Scientist: The target is a DUF600 family protein from Acinetobacter: MEDQLNLLNDLAIEIFTLLDGKEHPYRYEYKFNPDEGWAQFGLYFTKNSEMTSVSLNEISFEHLIPLCEKLHQVMNAHTGGDWRKFILDINEKKEVKTNFIYEIQSCMDEFND

The starting binder is a nanobody: QVQLVESGGGVVQPGRSLRLSCAASGSIGRIYSMGWYRQAPGKQRELVASIRVVSGEINYADSVKGRFTISRDNSKNTMYLQMNSLKPEDTAVYYCYATAIVGRNPGNPFLRHYWGQGTQVTVSS

Predicted starting complex, target first:
Amino acid sequence: MEDQLNLLNDLAIEIFTLLDGKEHPYRYEYKFNPDEGWAQFGLYFTKNSEMTSVSLNEISFEHLIPLCEKLHQVMNAHTGGDWRKFILDINEKKEVKTNFIYEIQSCMDEFND
Amino acid sequence: QVQLVESGGGVVQPGRSLRLSCAASGSIGRIYSMGWYRQAPGKQRELVASIRVVSGEINYADSVKGRFTISRDNSKNTMYLQMNSLKPEDTAVYYCYATAIVGRNPGNPFLRHYWGQGTQVTVSS
């Protein structure tokens, strides 16, 4: 439990750093499929009242991935839960909300030739 | 597509050394990490050593710390595993792996894992 909270705090702090000056809310999404051997991730902020994705070409945020991997390990070891997608939202009051999704994830279009 | 080719496996006596190589080729995107897994007969595949490309962070399995050394030659896209003081329990097929950042949309990037075909290491008297 405390390890989970520490990891979530580390994620939130890093997201605040990366998106300094951007409008809230912020969102981070991480999903993976271990059988197919991939993960997908995205970082978002608000621009003109629309959720806007951060381009990895402009801001590097792949270093958040190890935190997500550790979060999954800790939660699986603690509760036996095996989520496949995680969503972290940060509102304008800097309140953090998480949502864990257990359904198997797909990414069919991204790996086509 | 990233292609990985391992070499350097073989049969050696306990206490001896081997050096494994893994060459990465093909449509080389942004490699995120590289490393080695091994699988002994009847056992699950386990991590042996890994390198995170940008940071240089290295991790080892406890069972090989102090005996195995992972390194990378950036100019040749080649990774090495120096295996010293080999023991019979090191007998396994050793697989090179890499994780690369791929995808058409940099706003929703992917990590994808790639595996080599494996090279046999046998430690036997």
């Amino acid at each position: 439990m405390e390890d989970q909270l520490n990891l979530l705090n580390d994620l939130a702090i890093e997201i605040f750093t990366l998106l300094d000056g951007k409008e809230h809310p912020y969102r981070y999404e991480y999903k993976f499929n271990p059988d197919e051997g991939w993960a997908q991730f995205g970082l978002y902020f608000t621009k003109n009242s629309e959720m806007t994705s951060v381009s990895l070409n402009e801001i590097s945020f792949e270093h958040l991935i190890p935190l997500c991997e550790k979060l999954h390990q800790v939660m699986n070891a603690h509760t036996g839960g095996d989520w496949r997608k995680f969503i972290l939202d940060i509102n304008e009051k800097k309140e953090v909300k998480t949502n864990f999704i257990y359904e198997i994830q797909s990414c069919m279009d991204e790996f086509n030739d | 597509q990233v292609q990985l080719v391992e070499s350097g496996g073989g049969v050696v006596q306990p206490g001896r050394s081997l050096r494994l190589s893994c060459a990465a080729s093909g449509s080389i995107g942004r490699i995120y990490s590289m490393g080695w897994y091994r699988q002994a007969p009847g056992k699950q595949r386990e991590l042996v050593a890994s390198i995170r490309v940008v940071s240089g962070e290295i991790n080892y399995a406890d069972s090989v710390k102090g005996r195995f050394t992972i390194s990378r030659d950036n100019s040749k896209n080649t990774m090495y595993l120096q295996m010293n003081s080999l023991k019979p329990e090191d007998t396994a097929v050793y697989y090179c792996y890499a994780t690369a950042i791929v995808g058409r949309n940099p706003g929703n990037p992917f990590l994808r894992h790639y595996w080599g075909q494996g090279t046999q290491v046998t430690v036997s008297s």

Where do they meet?

Colleague: The binder's CDR3 pairs backbones with the target strand from G37 to F41 and reaches loop residue L56, while CDR1 meets a target helix at E62. Numbering is sequential along each chain, not by an antibody scheme. All structures and binding outcomes here are predicted, not measured.

Scientist: The first trial mutates the binder from F to Q at position 110. F110 rests against the target's W38, Q40, C107, E110 and F111. Does binding weaken?

Colleague: Yes, predicted binding is far weaker, and no reliable pose emerges. A polar amide probably cannot replace the ring's hydrophobic packing.

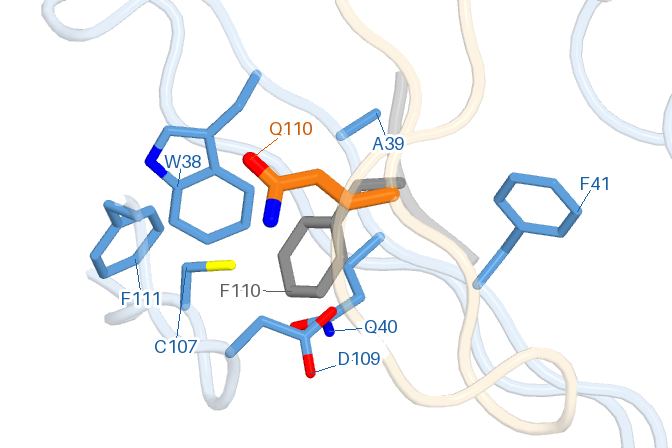
F to Q at position 110 near target W38, Q40 and C107, with the old side chain gray, the new orange and target residues blue. Here and below, any dashes link polar atoms that lie close in one sampled model; the discussion ignores those that don't recur across predictions.

Scientist: Take A to I at position 100 with H to R at position 113. A100 has no lasting contact, while H113 touches target G37 and hydrogen-bonds to it, backbone to backbone. Briefly, the effect on binding?

Colleague: A predicted improvement, making this the incumbent, the design that further mutations build on. I100 still lacks a steady contact, and R113 keeps the backbone bond. Binder Y32 moves from target E62 to I65 and P66, and binder R52 gains a salt bridge to target E69. Better seating on the helix may explain it, but neither mutation can be credited alone.

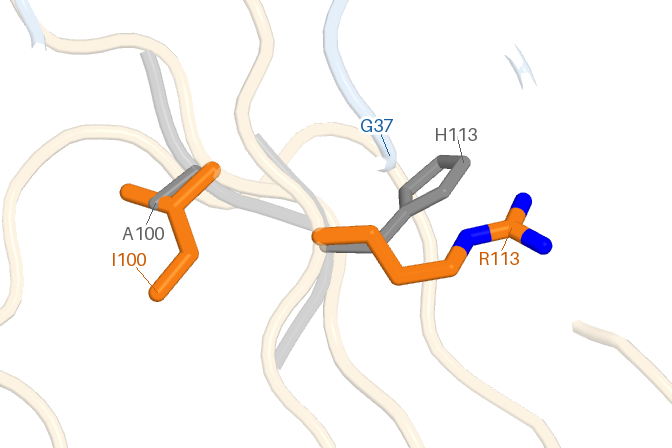
H to R at position 113 and A to I at position 100, with target G37.

Scientist: Now R to I at position 52 with L to Q at position 111. R52 meets target P66 and E69; L111 bonds to target A39's backbone and lies against A39, F41 and I65. Tell me plainly: help or harm?

Colleague: Severe predicted harm, with no dependable pose. Putting glutamine against a hydrophobic patch is a plausible cause, though this trial cannot separate the mutations.

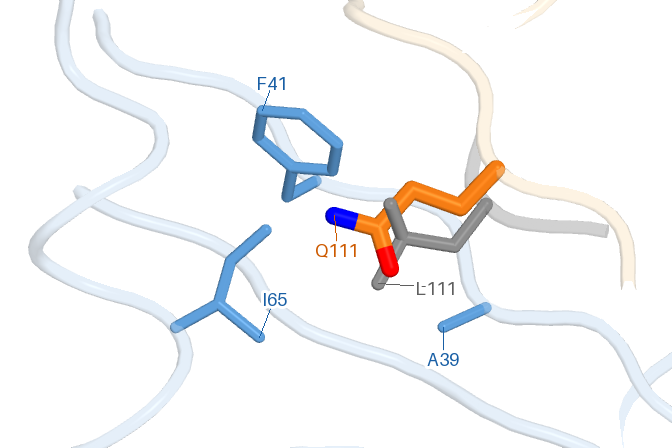
L to Q at position 111, overlaid on the earlier pose beside target A39, F41 and I65.

Scientist: For my report, what is expected from Y to W at position 32 with R to K at position 113? Y32 touches target I65 and P66 and hydrogen-bonds to E69; R113 bonds to target G37.

Colleague: Essentially no effect is expected, so the incumbent stays. W32 covers target E62, I65 and P66 without the E69 bond, and K113 retains the backbone bond. Keeping an aromatic ring and the backbone pairing may suffice.

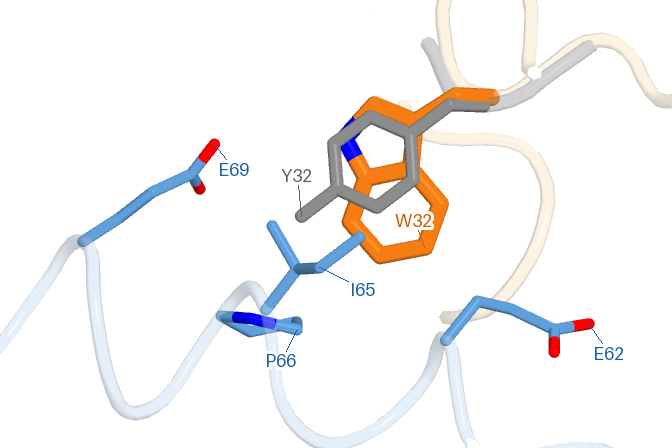
Y to W at position 32, with target E62, I65, P66 and E69.

Scientist: Consider F to W at position 110 with L to F at position 111. F110 contacts target W38, Q40, C107 and E110, and L111 contacts target A39, F41 and I65. True or false: this outperforms the incumbent.

Colleague: False, it is predicted to underperform badly. W110 reaches more of the target, even hydrogen-bonding to E110, but the new phenylalanine misses target I65. The pose shifts, and binder R30 loses its salt bridge to target E62. Together, the larger rings may be too bulky.

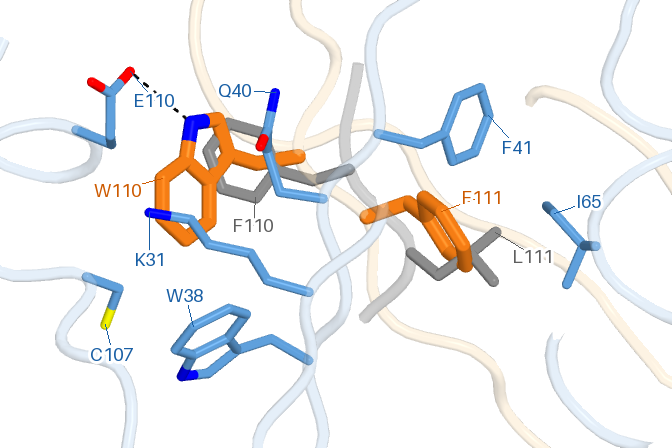
F to W at position 110 and L to F at position 111, with target W38, F41, I65 and E110.

Scientist: Binder N108 touches and hydrogen-bonds to target Q40. I wonder whether N to I at position 108 weakens binding.

Colleague: Not weaker, just about equivalent in the prediction, so N108 stays. I108 only grazes target Q40 and F41, while binder R30 gains a hydrogen bond to target S60. The asparagine's contacts seem dispensable.

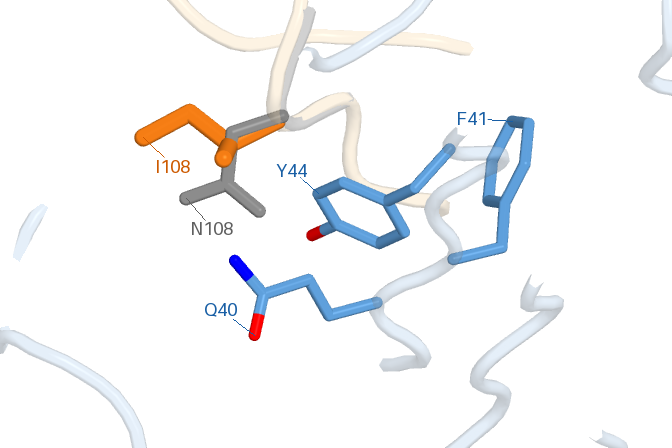
N to I at position 108, with target Q40, F41 and Y44.

Scientist: Now Y to N at position 32 with P to A at position 109. Y32 meets target I65, P66 and E69; P109 bonds to target F41's backbone and nestles against F41 and L56. In brief, the effect?

Colleague: Modelled binding is greatly impaired, and the binder has no convincing placement. Both mutations remove nonpolar surface, so either or both could be responsible.

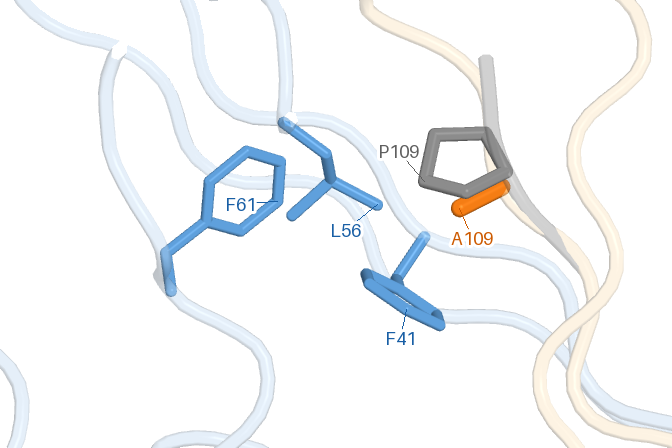
P to A at position 109, with target F41, L56 and F61.

Scientist: Binder R30 forms a salt bridge with target E62. Does R to Y at position 30 help or harm?

Colleague: It harms predicted binding greatly. Y30 still touches and hydrogen-bonds to E62, but cannot pair charges, which is probably the main cost. Binder P106 also loses its backbone bond to target L56 and its contact with N57.

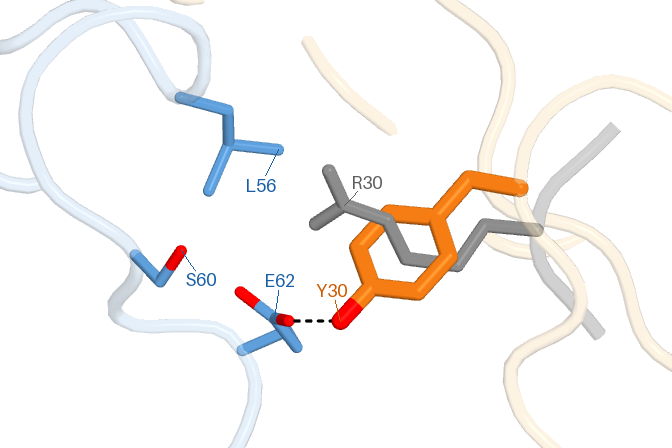
R to Y at position 30, with target L56, S60 and E62.

Scientist: What should I expect from I to L at position 101 with F to L at position 110? I101 touches target E62, and F110 touches target W38, Q40, C107 and E110.

Colleague: Binding is expected to improve, and this becomes the incumbent. L101 now lies against target L56, while L110 keeps target W38, Q40 and C107. Leucine plausibly suits both hydrophobic spots, though their separate contributions are unknown.

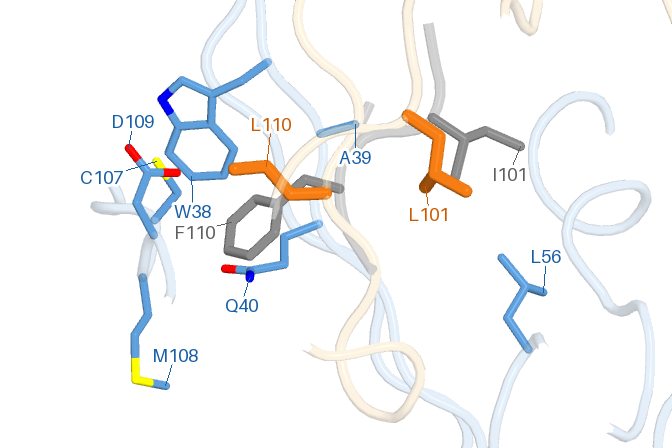
F to L at position 110 and I to L at position 101, with target W38, Q40, L56 and C107.

Scientist: Binder N108 touches target Q40 and makes a backbone hydrogen bond to it. True or false: N to Q at position 108 beats the incumbent.

Colleague: False, they are predicted to roughly tie, and the incumbent stands. Q108 keeps that bond and adds one to target Y44, apparently for little net benefit.

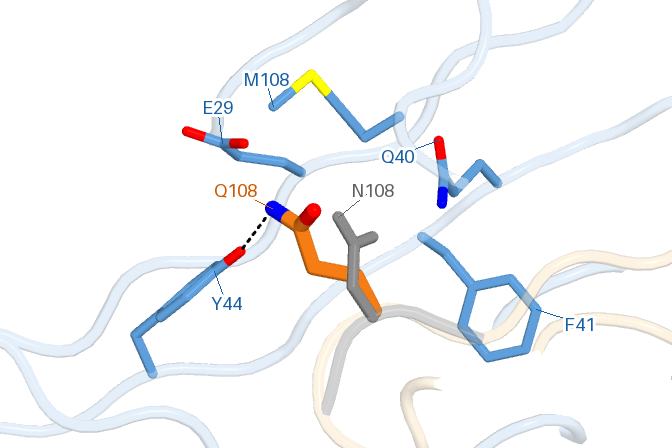
N to Q at position 108, with target Q40, F41 and Y44.

Scientist: Binder R52 contacts target P66 and forms a salt bridge with E69. Does R to I at position 52, alone, make a weaker binder?

Colleague: Not weaker; it is predicted to be stronger, and becomes the incumbent. I52 just brushes P66, and binder V54 gains contact with target H63. A shorter side chain may let CDR2 settle against the helix. This also points toward Q111 as the earlier pair's problem, although the background differs.

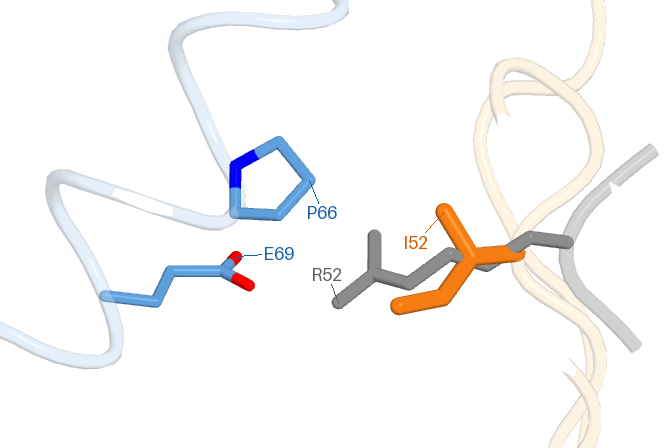
R to I at position 52, with target P66 and E69.

Scientist: Briefly, what about I to L at position 52, where the isoleucine skims target P66?

Colleague: No appreciable predicted effect, so I52 remains. L52 sits more fully against P66, but either hydrophobic side chain seems adequate.

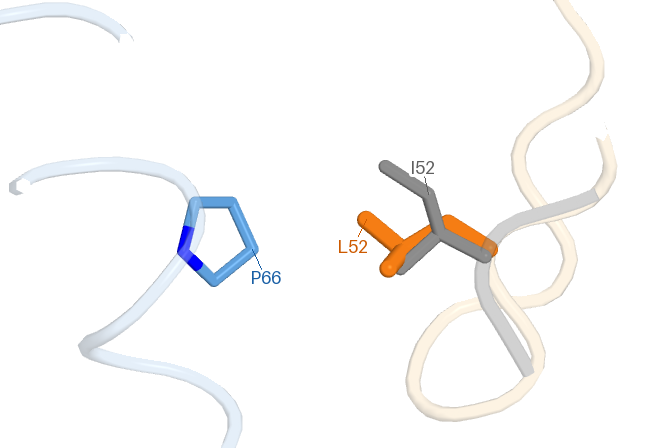
I to L at position 52, with target P66.

Scientist: Binder P109 bonds to target F41's backbone and fits against F41, L56 and F61. Plainly, does P to F at position 109 help or harm?

Colleague: It harms computed binding. F109 keeps those contacts and adds target S55, but binder L101 loses target L56, and binder P106 loses its L56 backbone bond and N57 contact. The ring probably crowds its neighbours out of place.

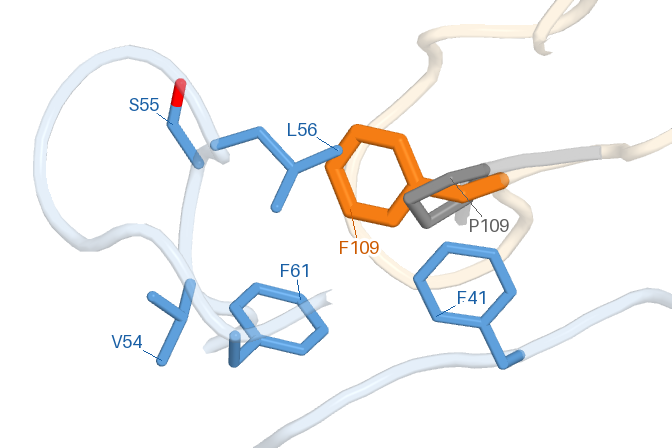
P to F at position 109, with target F41, S55, L56 and F61.

Scientist: For my report, what is expected of N to E at position 108 with R to P at position 113? The old residues make backbone bonds to target Q40 and G37, respectively.

Colleague: Binding is expected to diminish. E108 keeps its bond and adds one to target Y44; P113 touches target G37 and W38 but loses the backbone bond. Proline's lack of an amide hydrogen is a likely reason, though the new negative charge could contribute.

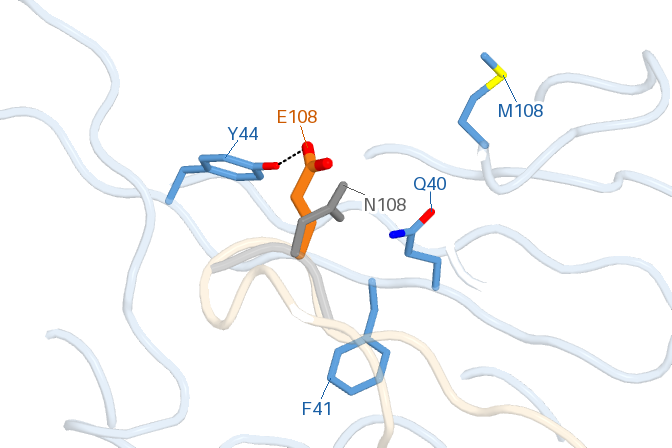
N to E at position 108, with target Q40, F41 and Y44.

Scientist: Binder G107 only skirts the target around F41, G42, Y44 and S53 to S55. True or false: G to N at position 107 outperforms the incumbent.

Colleague: False, the prediction is about level, so G107 stays. N107 hydrogen-bonds to target S53 and touches S55. The contacts do not explain why no gain follows.

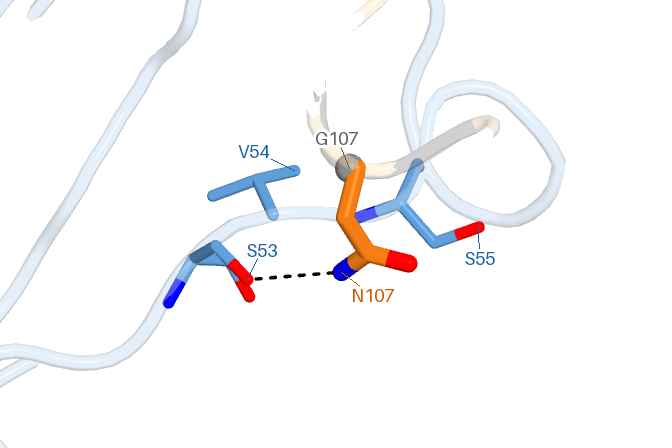
G to N at position 107, with target S53, V54 and S55.

Scientist: Take L to T at position 101 with R to G at position 104. L101 rests on target L56, and R104 on target E110. Is the binder weaker?

Colleague: Yes, it is predicted to be weaker. T101 hardly reaches L56, and G104 has no persistent contact. Lost packing or a more flexible loop could account for it, and the mutations cannot be judged separately.

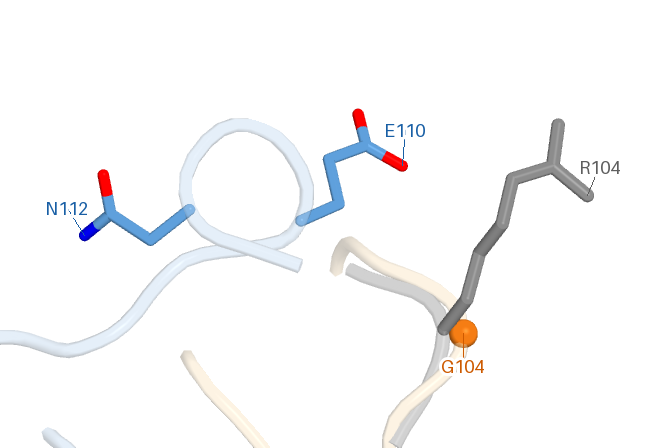
R to G at position 104, with target E110 and N112.

Scientist: Which design is best overall?

Colleague: The incumbent carrying I52, I100, L101, L110 and R113. It is predicted to bind far better than the start, with moderate confidence in its interface. Its sequence is: QVQLVESGGGVVQPGRSLRLSCAASGSIGRIYSMGWYRQAPGKQRELVASIIVVSGEINYADSVKGRFTISRDNSKNTMYLQMNSLKPEDTAVYYCYATILVGRNPGNPLLRRYWGQGTQVTVSS

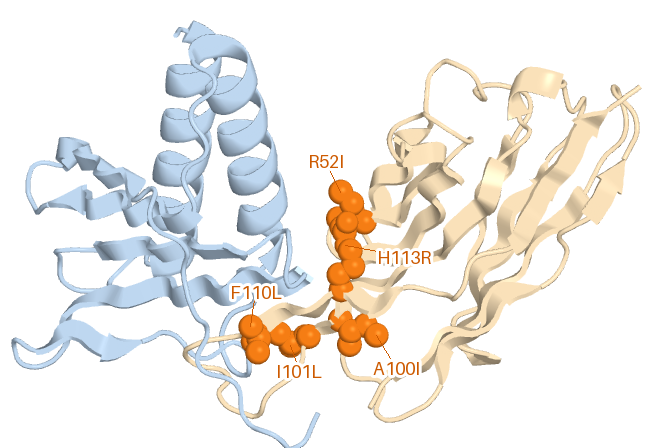
The final complex, with the target pale blue, the binder pale orange and side chains that differ from the start as orange spheres.

Scientist: What does this target want from a binder?

Colleague: The predictions favor a CDR3 whose backbone at positions 106, 109, 111 and 113 pairs with target L56, F41, A39 and G37, respectively. They favor moderately sized hydrophobic side chains along it: L101 and P109 by target L56, L110 by target W38, and L111 by target F41 and I65. At the helix, they favor a positive R30 opposite target E62, an aromatic ring at binder position 32, and isoleucine or leucine at 52.

Extra hydrogen bonds from binder positions 107 and 108 bring no predicted gain. The predictions disfavor tyrosine at 30, phenylalanine at 109 and glutamine at 110. Less certainly, since the evidence comes from paired mutations, they also disfavor a polar residue at 111, enlarging 110 and 111 together, proline at 113, and trimming the side chains at 32, 101, 104 or 109.